Tuning a nanobody against a CENP-V/GFA domain protein

The starting design is a 126-residue nanobody that meets its target, a CENP-V/GFA domain-containing protein from the fungal family Chaetomiaceae, with all three CDR loops. Every structure and binding outcome here comes from computation, and none has been measured.

Target sequence: MGCADDSKARSLEPRGQDVGIPPCPPLSAAINISWVRSNGDTYGTPYAAPPFSGDEPAPAGFEDGKTYHGSCHCGAVTTAVRVKGSLEDGTYDGRLMECNCSYCRTGGFVWIYPQSNQLAIQGRDNLSYYKFGNTIWRKLFCKTCGVYIGSEVNPDLTAEEIAALPEMYQQFRTNHINTQPLNLRLINGLDVKSLKPLRGDGWSKQDPPYVYP

Starting nanobody: QVQLVESGGGSVQAGGSLRLSCAASGNLQDRNALGWFRQAPGKEREGVAALNLFSRINYYADSVKGRFTVSLDNAKNTVYLQMNSLKPEDTALYYCAAARETRSPDDLDPSLYDYWGQGTQVTVSA

Predicted complex (target, then binder):
């Protein structure tokens, strides 16, 4: 939809509704929406992601896979993840998900679900943790810049606390003991908007249900 | 888009076993659940067994728990329903189904499933 010549100067008064006018961007003032969405050319020097310098994960059976690096904004926490296939071309063989639960809805995360032998995290001393609900998961974030890194099964639950969970949640925990959800938006250079994540329904599965403050 | 084809139905005497197969084409990564449903003549379609593809938890109707097992072979994109200790009450047309989104504990609710196979008949004689 090319922007018809919307540079004709006219009143910026609201029109009530946009009946039958092809957008240009829906604006009468000549703002090119694509320029507004344009990336770092507007902001000077492009962002250079902090490097990952640790040992990359090399789990058996992933020899034909691909390793991706990521970081929080300040660089105190960096990641490397090895997956089968490629995220960019859609041959990745795992789940790509957006979750609607009370936590995920506030951050707009896109998750992948590597196992712990597929993921290396540098700077773990700079992590802080957030837990809520039944506390089966803990969320990992950089305590310096606040960027959320991922999740892992909460190691602080006692055997008694685990046994008190409904059986379904005990099995869920067991099935995911080595699963380390990773915030895909951390991956350097990945065009996340081109991906098509499956929408998960974490909201209806929260226990206890979330109550707005 | 996923397509589902069931097989393995047939006739068996009470106490016998059958194994149903459901071959799925398409990308199962776009689905949160796979399930088996059944409909006897004159009755409403009911959930039998389902597996949630993220949580990897299997769900069963009370009437089949302990006798039926649902499983998935990822390499073959095939869902199985192993039916043991069959009863005449298990006689029905059995359907495989897939859902994009599901909610526990309602993974056995047929209204949540958006793709359906054609069905395979199971008949259990006394």
């Amino acid at each position: 939809m090319g922007c018809a010549d919307d540079s004709k100067a006219r009143s910026l008064e609201p029109r009530g509704q946009d009946v039958g006018i092809p957008p240009c961007p829906p604006l009468s003032a000549a703002i090119n929406i694509s320029w507004v969405r344009s990336n770092g050319d507007t902001y000077g020097t492009p962002y250079a992601a902090p490097p990952f310098s640790g040992d990359e994960p090399a789990p058996a059976g992933f020899e034909d896979g691909k390793t991706y690096h990521g970081s929080c904004h300040c660089g105190a926490v960096t990641t490397a993840v090895r997956v089968k296939g490629s995220l960019e071309d859609g041959t990745y063989d795992g789940r790509l998900m957006e979750c609607n639960c009370s936590y995920c809805r506030t951050g707009g995360f896109v998750w992948i679900y590597p196992q712990s032998n597929q993921l290396a995290i540098q700077g773990r001393d700079n992590l802080s943790y957030y837990k809520f609900g039944n506390t089966i998961w803990r969320k990992l974030f950089c305590k310096t810049c606040g960027v959320y890194i991922g999740s892992e099964v909460n190691p602080d639950l006692t055997a008694e606390e685990i046994a008190a969970l409904p059986e379904m949640y005990q099995q869920f925990r067991t099935n995911h003991i080595n699963t380390q959800p990773l915030n895909l938006r951390l991956i350097n250079g990945l065009d996340v908007k081109s991906l098509k994540p499956l929408r998960g329904d974490g909201w209806s599965k929260q226990d206890p249900p979330y109550v707005y403050p | 888009q996923v397509q589902l084809v069931e097989s393995g139905g047939g006739s068996v005497q009470a106490g016998g076993s059958l194994r149903l197969s459901c071959a799925a084409s398409g990308n199962l990564q776009d689905r949160n659940a796979l399930g088996w449903f059944r409909q006897a003549p004159g009755k409403e379609r009911e959930g039998v067994a389902a597996l949630n593809l993220f949580s990897r938890i299997n769900y069963y109707a009370d009437s089949v728990k302990g006798r039926f097992t649902v499983s998935l072979d990822n390499a073959k994109n095939t869902v199985y329903l192993q039916m043991n200790s069959l009863k005449p009450e298990d006689t029905a047309l059995y359907y495989c189904a897939a859902a994009r989104e599901t909610r526990s504990p309602d993974d056995l609710d047929p209204s949540l499933y958006d793709y359906w196979g054609q069905g395979t008949q199971v008949t259990v004689s006394a």

Residues are numbered sequentially along each chain, without an antibody numbering scheme, and all edits are to the nanobody. CDR1 lies along the target loop running from D93 to R95. CDR2 rests against a helical stretch from M168 to H176, with the nanobody's F54 nestled among target residues M97, Y113, F172 and H176. CDR3 reaches the target's L198, D201 and S204. Each variant is built on, and compared with, the best design so far, called the working design.

The first variant, R56->S in CDR2, is predicted to diminish binding sharply. R56 lies against the target's N175 and hydrogen bonds to it through both backbone and side chain. The variant cannot be placed reliably, perhaps because serine is too short to reproduce that grip.

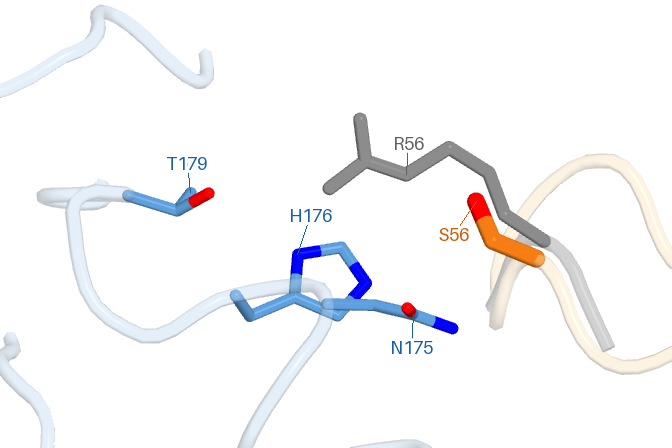
R56->S near target N175, H176 and T179, overlaid on the earlier pose, with the old side chain gray, the new one orange and target residues blue. In every panel, a dashed line is a polar contact in that particular model; the text counts only contacts that most of the models share.

Together, Q29->R, S55->M and E101->Q are strongly disfavored by the calculation. In the starting design, Q29 hydrogen bonds to the backbone of target D93, S55 contacts F172 and N175, and E101 grazes R199. No dependable pose emerges, so contacts cannot explain the result.

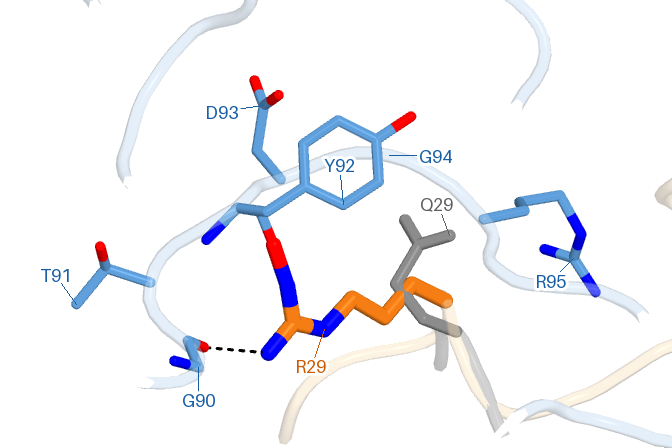
Q29->R beside the target loop from G90 to R95.

L53->R, in CDR2, is expected to hurt a great deal. Leucine only brushes the target's R95. The new pose is uncertain, but placing one positive charge beside another is a plausible cause.

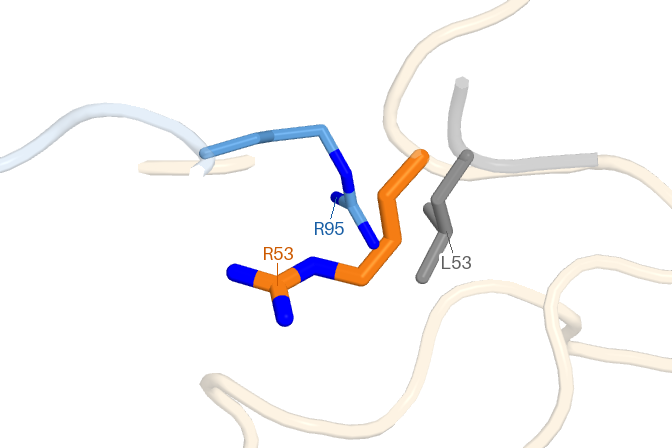
L53->R near target R95, overlaid on the earlier pose.

With D30->S, L53->G and F54->S, the nanobody is expected to be a much weaker binder. D30 and L53 make only glancing contact, whereas F54 fills a largely hydrophobic site. Losing its ring is the natural suspect, though three edits and an unsettled pose leave that unproven.

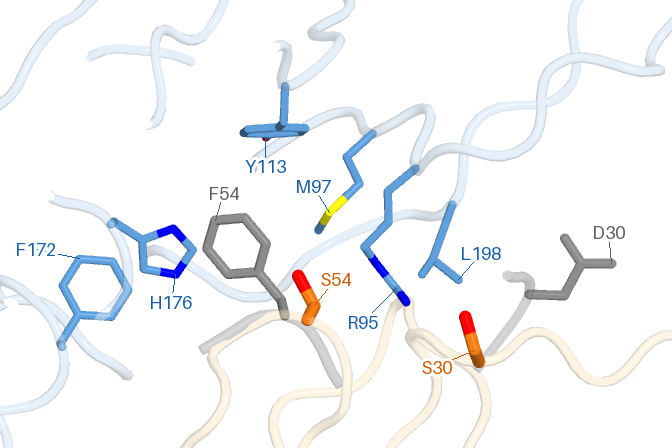
F54->S and D30->S near target M97, Y113, F172, H176 and L198, overlaid on the earlier pose.

Next come Q29->H, F54->Q and R103->L, which are predicted to diminish binding greatly. They alter Q29's hydrogen-bonding group, replace the F54 ring with a polar amide, and remove an arginine lying against target D201 and S204. The model finds no convincing placement, and the effects cannot be separated.

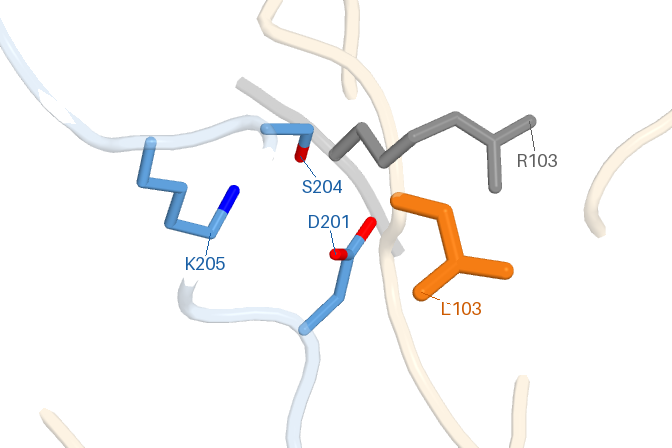
R103->L near target D201, S204 and K205.

The calculation heavily disfavors R31->D, F54->V and R56->N, again without settling on a pose. R31 bonds to target R95 through its backbone, so its side chain's role is unclear. Valine stays hydrophobic but probably fills too little of the F54 site, and asparagine lacks R56's reach toward target N175.

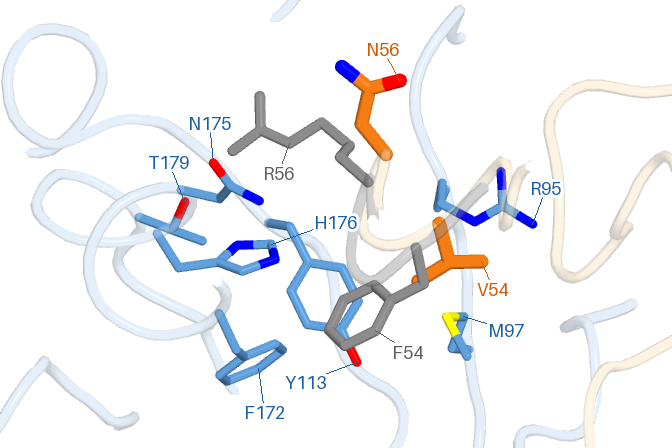
F54->V and R56->N near target M97, Y113, F172, N175 and H176, overlaid on the earlier pose.

Combining L28->R, D30->F and R100->K is expected to hurt. L28 skims the target's R95 and D30 skims L198, against which R100 rests. Another arginine near R95 may be unwelcome, but the pose is too doubtful to say.

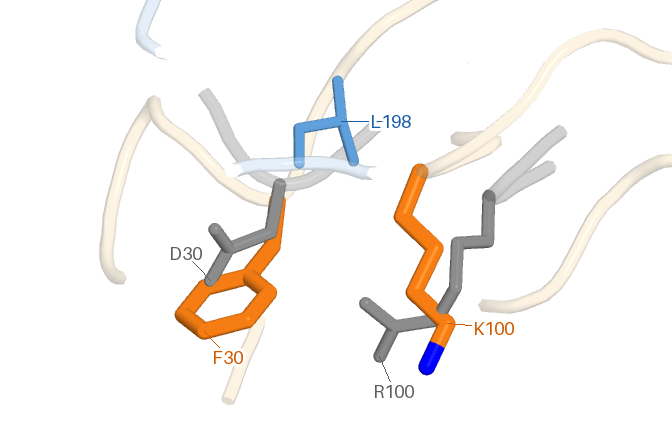
R100->K and D30->F near target L198.

Y59->F, R103->N and S104->F are predicted to boost binding. F59 keeps its contact with target M168 without the hydroxyl. In CDR3, N103 leaves D201 and S204 for K205, and F104 leans on Y169, where serine had only faint contacts nearby. The nanobody's P105 now meets M168 and K205, and L28 gains a backbone hydrogen bond to R95. Added hydrophobic contact may be responsible, although no edit is isolated. All three enter the working design.

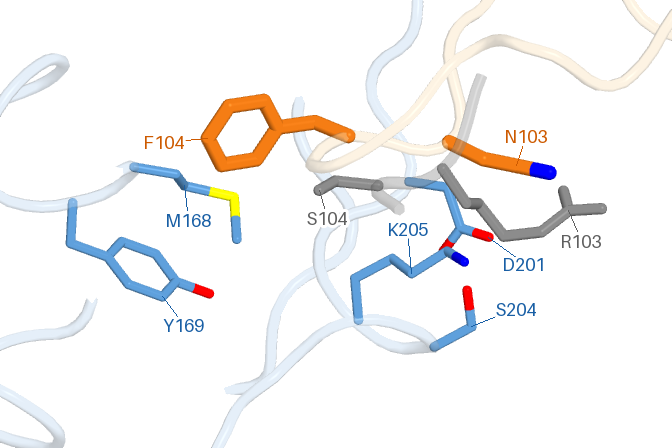
R103->N and S104->F among target M168, Y169, D201, S204 and K205.

A variant carrying S55->Y, R56->L and R100->Y is expected to bind far more weakly, and its position on the target is unresolved. Leucine cannot make R56's side-chain hydrogen bond to target N175. The tyrosines could also crowd F172 and L198.

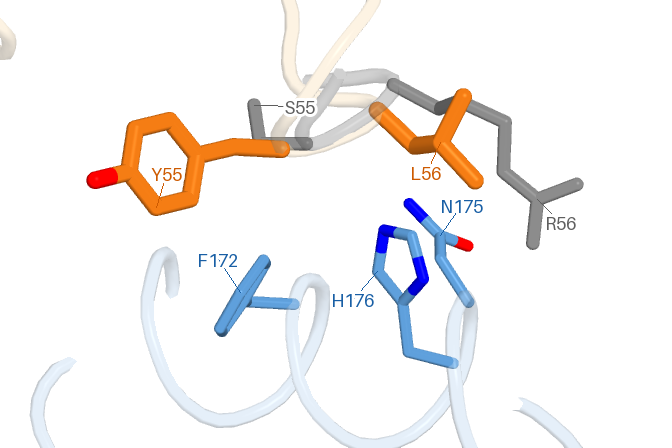
R56->L and S55->Y near target F172, N175 and H176, overlaid on the earlier pose.

Q29->R, S55->M and E101->Q return, now on the updated working design, and are favored by the calculation. R29 trades glutamine's hydrogen bond to target R95 for one to the Y92 backbone, and lies along D93 and G94. M55 keeps the backbone bond to N175 while offering F172 a greasier neighbor. Q101 settles against R199, and F104 gains a backbone-to-backbone bond with D201. These same edits fared badly earlier, so their value appears to depend on the rest of the interface. They are carried forward.

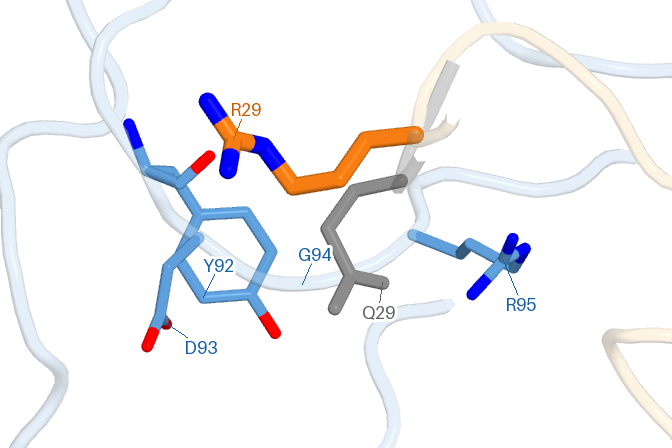
Q29->R beside target Y92, D93, G94 and R95.

P105->N, in CDR3, is expected to help. Asparagine touches target M168 and K205 just as proline did, while neighboring F104 gains contact with C99 and loses its backbone bond to D201. Removing proline's constraint may let the loop seat that ring better, though the contacts give no clear answer. The working design takes this edit.

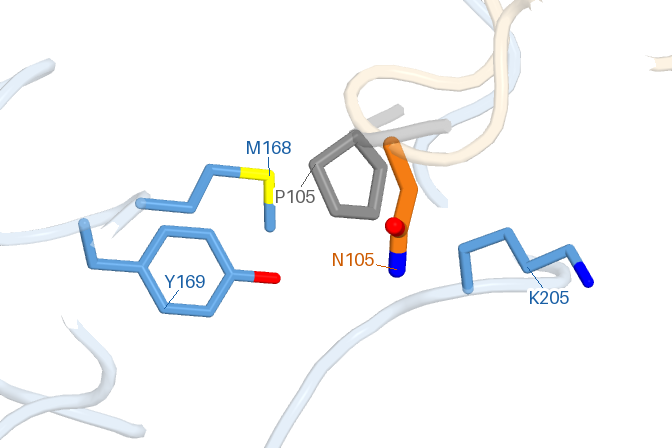
P105->N near target M168, Y169 and K205.

For R31->E, L53->R and I57->L, the prediction is much weaker binding. L57 keeps isoleucine's contacts with target M168, Q171 and F172, but R53 brings a positive charge close to R95, consistent with the repulsion suspected earlier. E31 has no stable contact, and the backbone bonds from positions 28 and 31 to R95 vanish. The nanobody's N32 also abandons L198 and R199 to bond with R95.

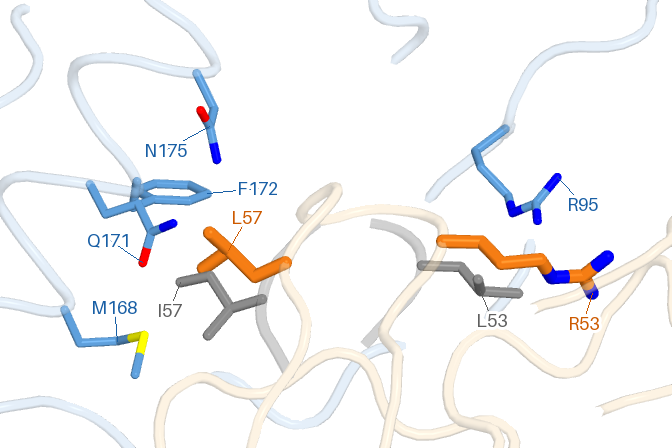
I57->L and L53->R near target R95, M168, Q171, F172 and N175.

Three CDR1 edits, R29->N, R31->E and N32->D, are strongly disfavored by the calculation. In the working design, R29 hydrogen bonds to the backbones of target G90, T91 and Y92, and N32 to that of R199. Asparagine probably cannot span the first set, and aspartate lacks the amide donor for the second. With no trustworthy pose, both explanations are tentative.

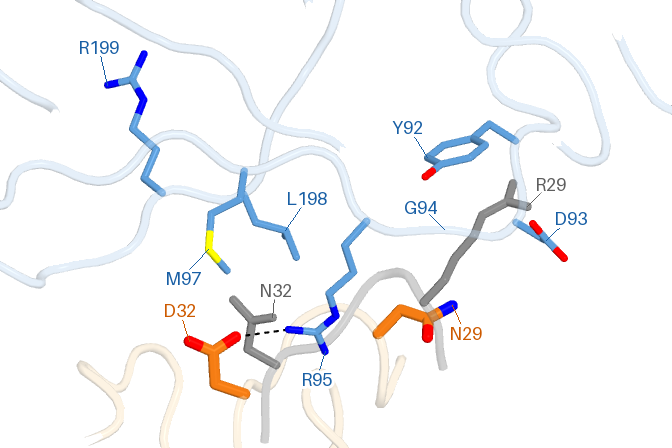
R29->N and N32->D near target Y92 to R95, M97, L198 and R199.

R31->I, L53->A and R100->W are expected to hurt considerably. I31 keeps the backbone bond to target R95, and A53 remains peripheral. W100 sits against R199 instead of L198, the nanobody's N32 and F54 pick up contacts with R95, and L28 loses its bond there. This suggests a less favorable seating, without identifying which edit causes it.

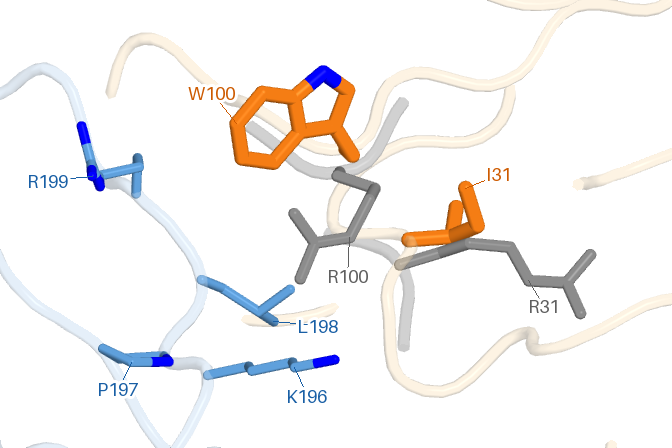
R100->W and R31->I with target K196, P197, L198 and R199.

Changing N32->F, M55->T and F104->N is predicted to diminish binding steeply. F32 touches more of the target but gives up the hydrogen bond to R199, and T55 loses methionine's contact with M168. Where F104 lay among M97, C99 and G200 to G202, N104 reaches only K205. The nanobody's R100, Q101 and T102 also lose contacts with L198 and R199, suggesting that CDR3 has come loose.

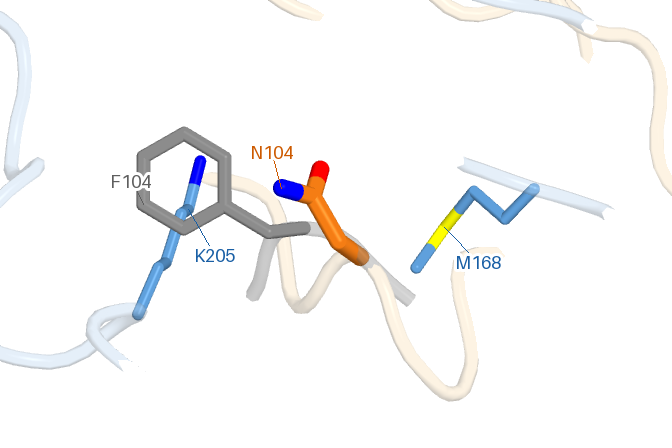
F104->N near target M168 and K205, with the old binder overlaid on the new pose.

The best design overall carries Q29->R, S55->M, Y59->F, E101->Q, R103->N, S104->F and P105->N. It has a confidently modelled interface and is expected to be a much stronger binder than the start.

Final nanobody: QVQLVESGGGSVQAGGSLRLSCAASGNLRDRNALGWFRQAPGKEREGVAALNLFMRINFYADSVKGRFTVSLDNAKNTVYLQMNSLKPEDTALYYCAAARQTNFNDDLDPSLYDYWGQGTQVTVSA

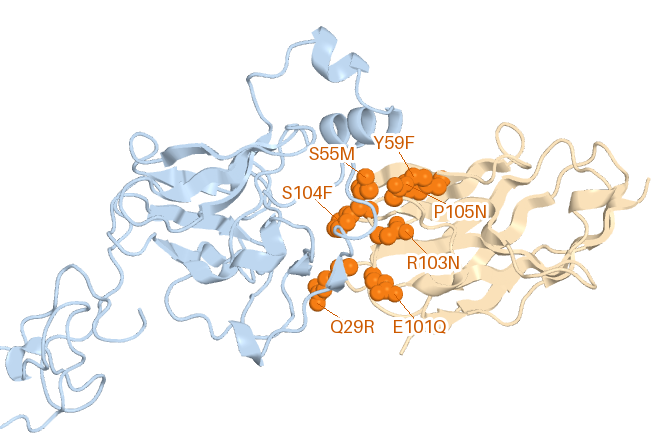
The final complex, with the target pale blue, the nanobody pale orange and side chains that differ from the start as orange spheres.

The predictions favor two aromatic anchors on the nanobody: F54 against target M97, Y113 and F172, and F104 against M97, C99 and the G200 loop. Hydrophobic side chains at 55, 57 and 59 cover the target's M168 and F172. Around these, the target offers backbone for hydrogen bonding, which suits long arginines at 29 and 56, an asparagine at 32, and the main chain of T102. Asparagines at 103 and 105 lie beside target K205, and every variant replacing R31 or R100 fares worse.

The calculations argue against shrinking either anchor, shortening R56, or putting a positive charge at 53 beside target R95. Only the edits at 53, 56 and 105 are tested alone, so the other preferences rest on groups of edits, whose effects can reverse as the surrounding design changes.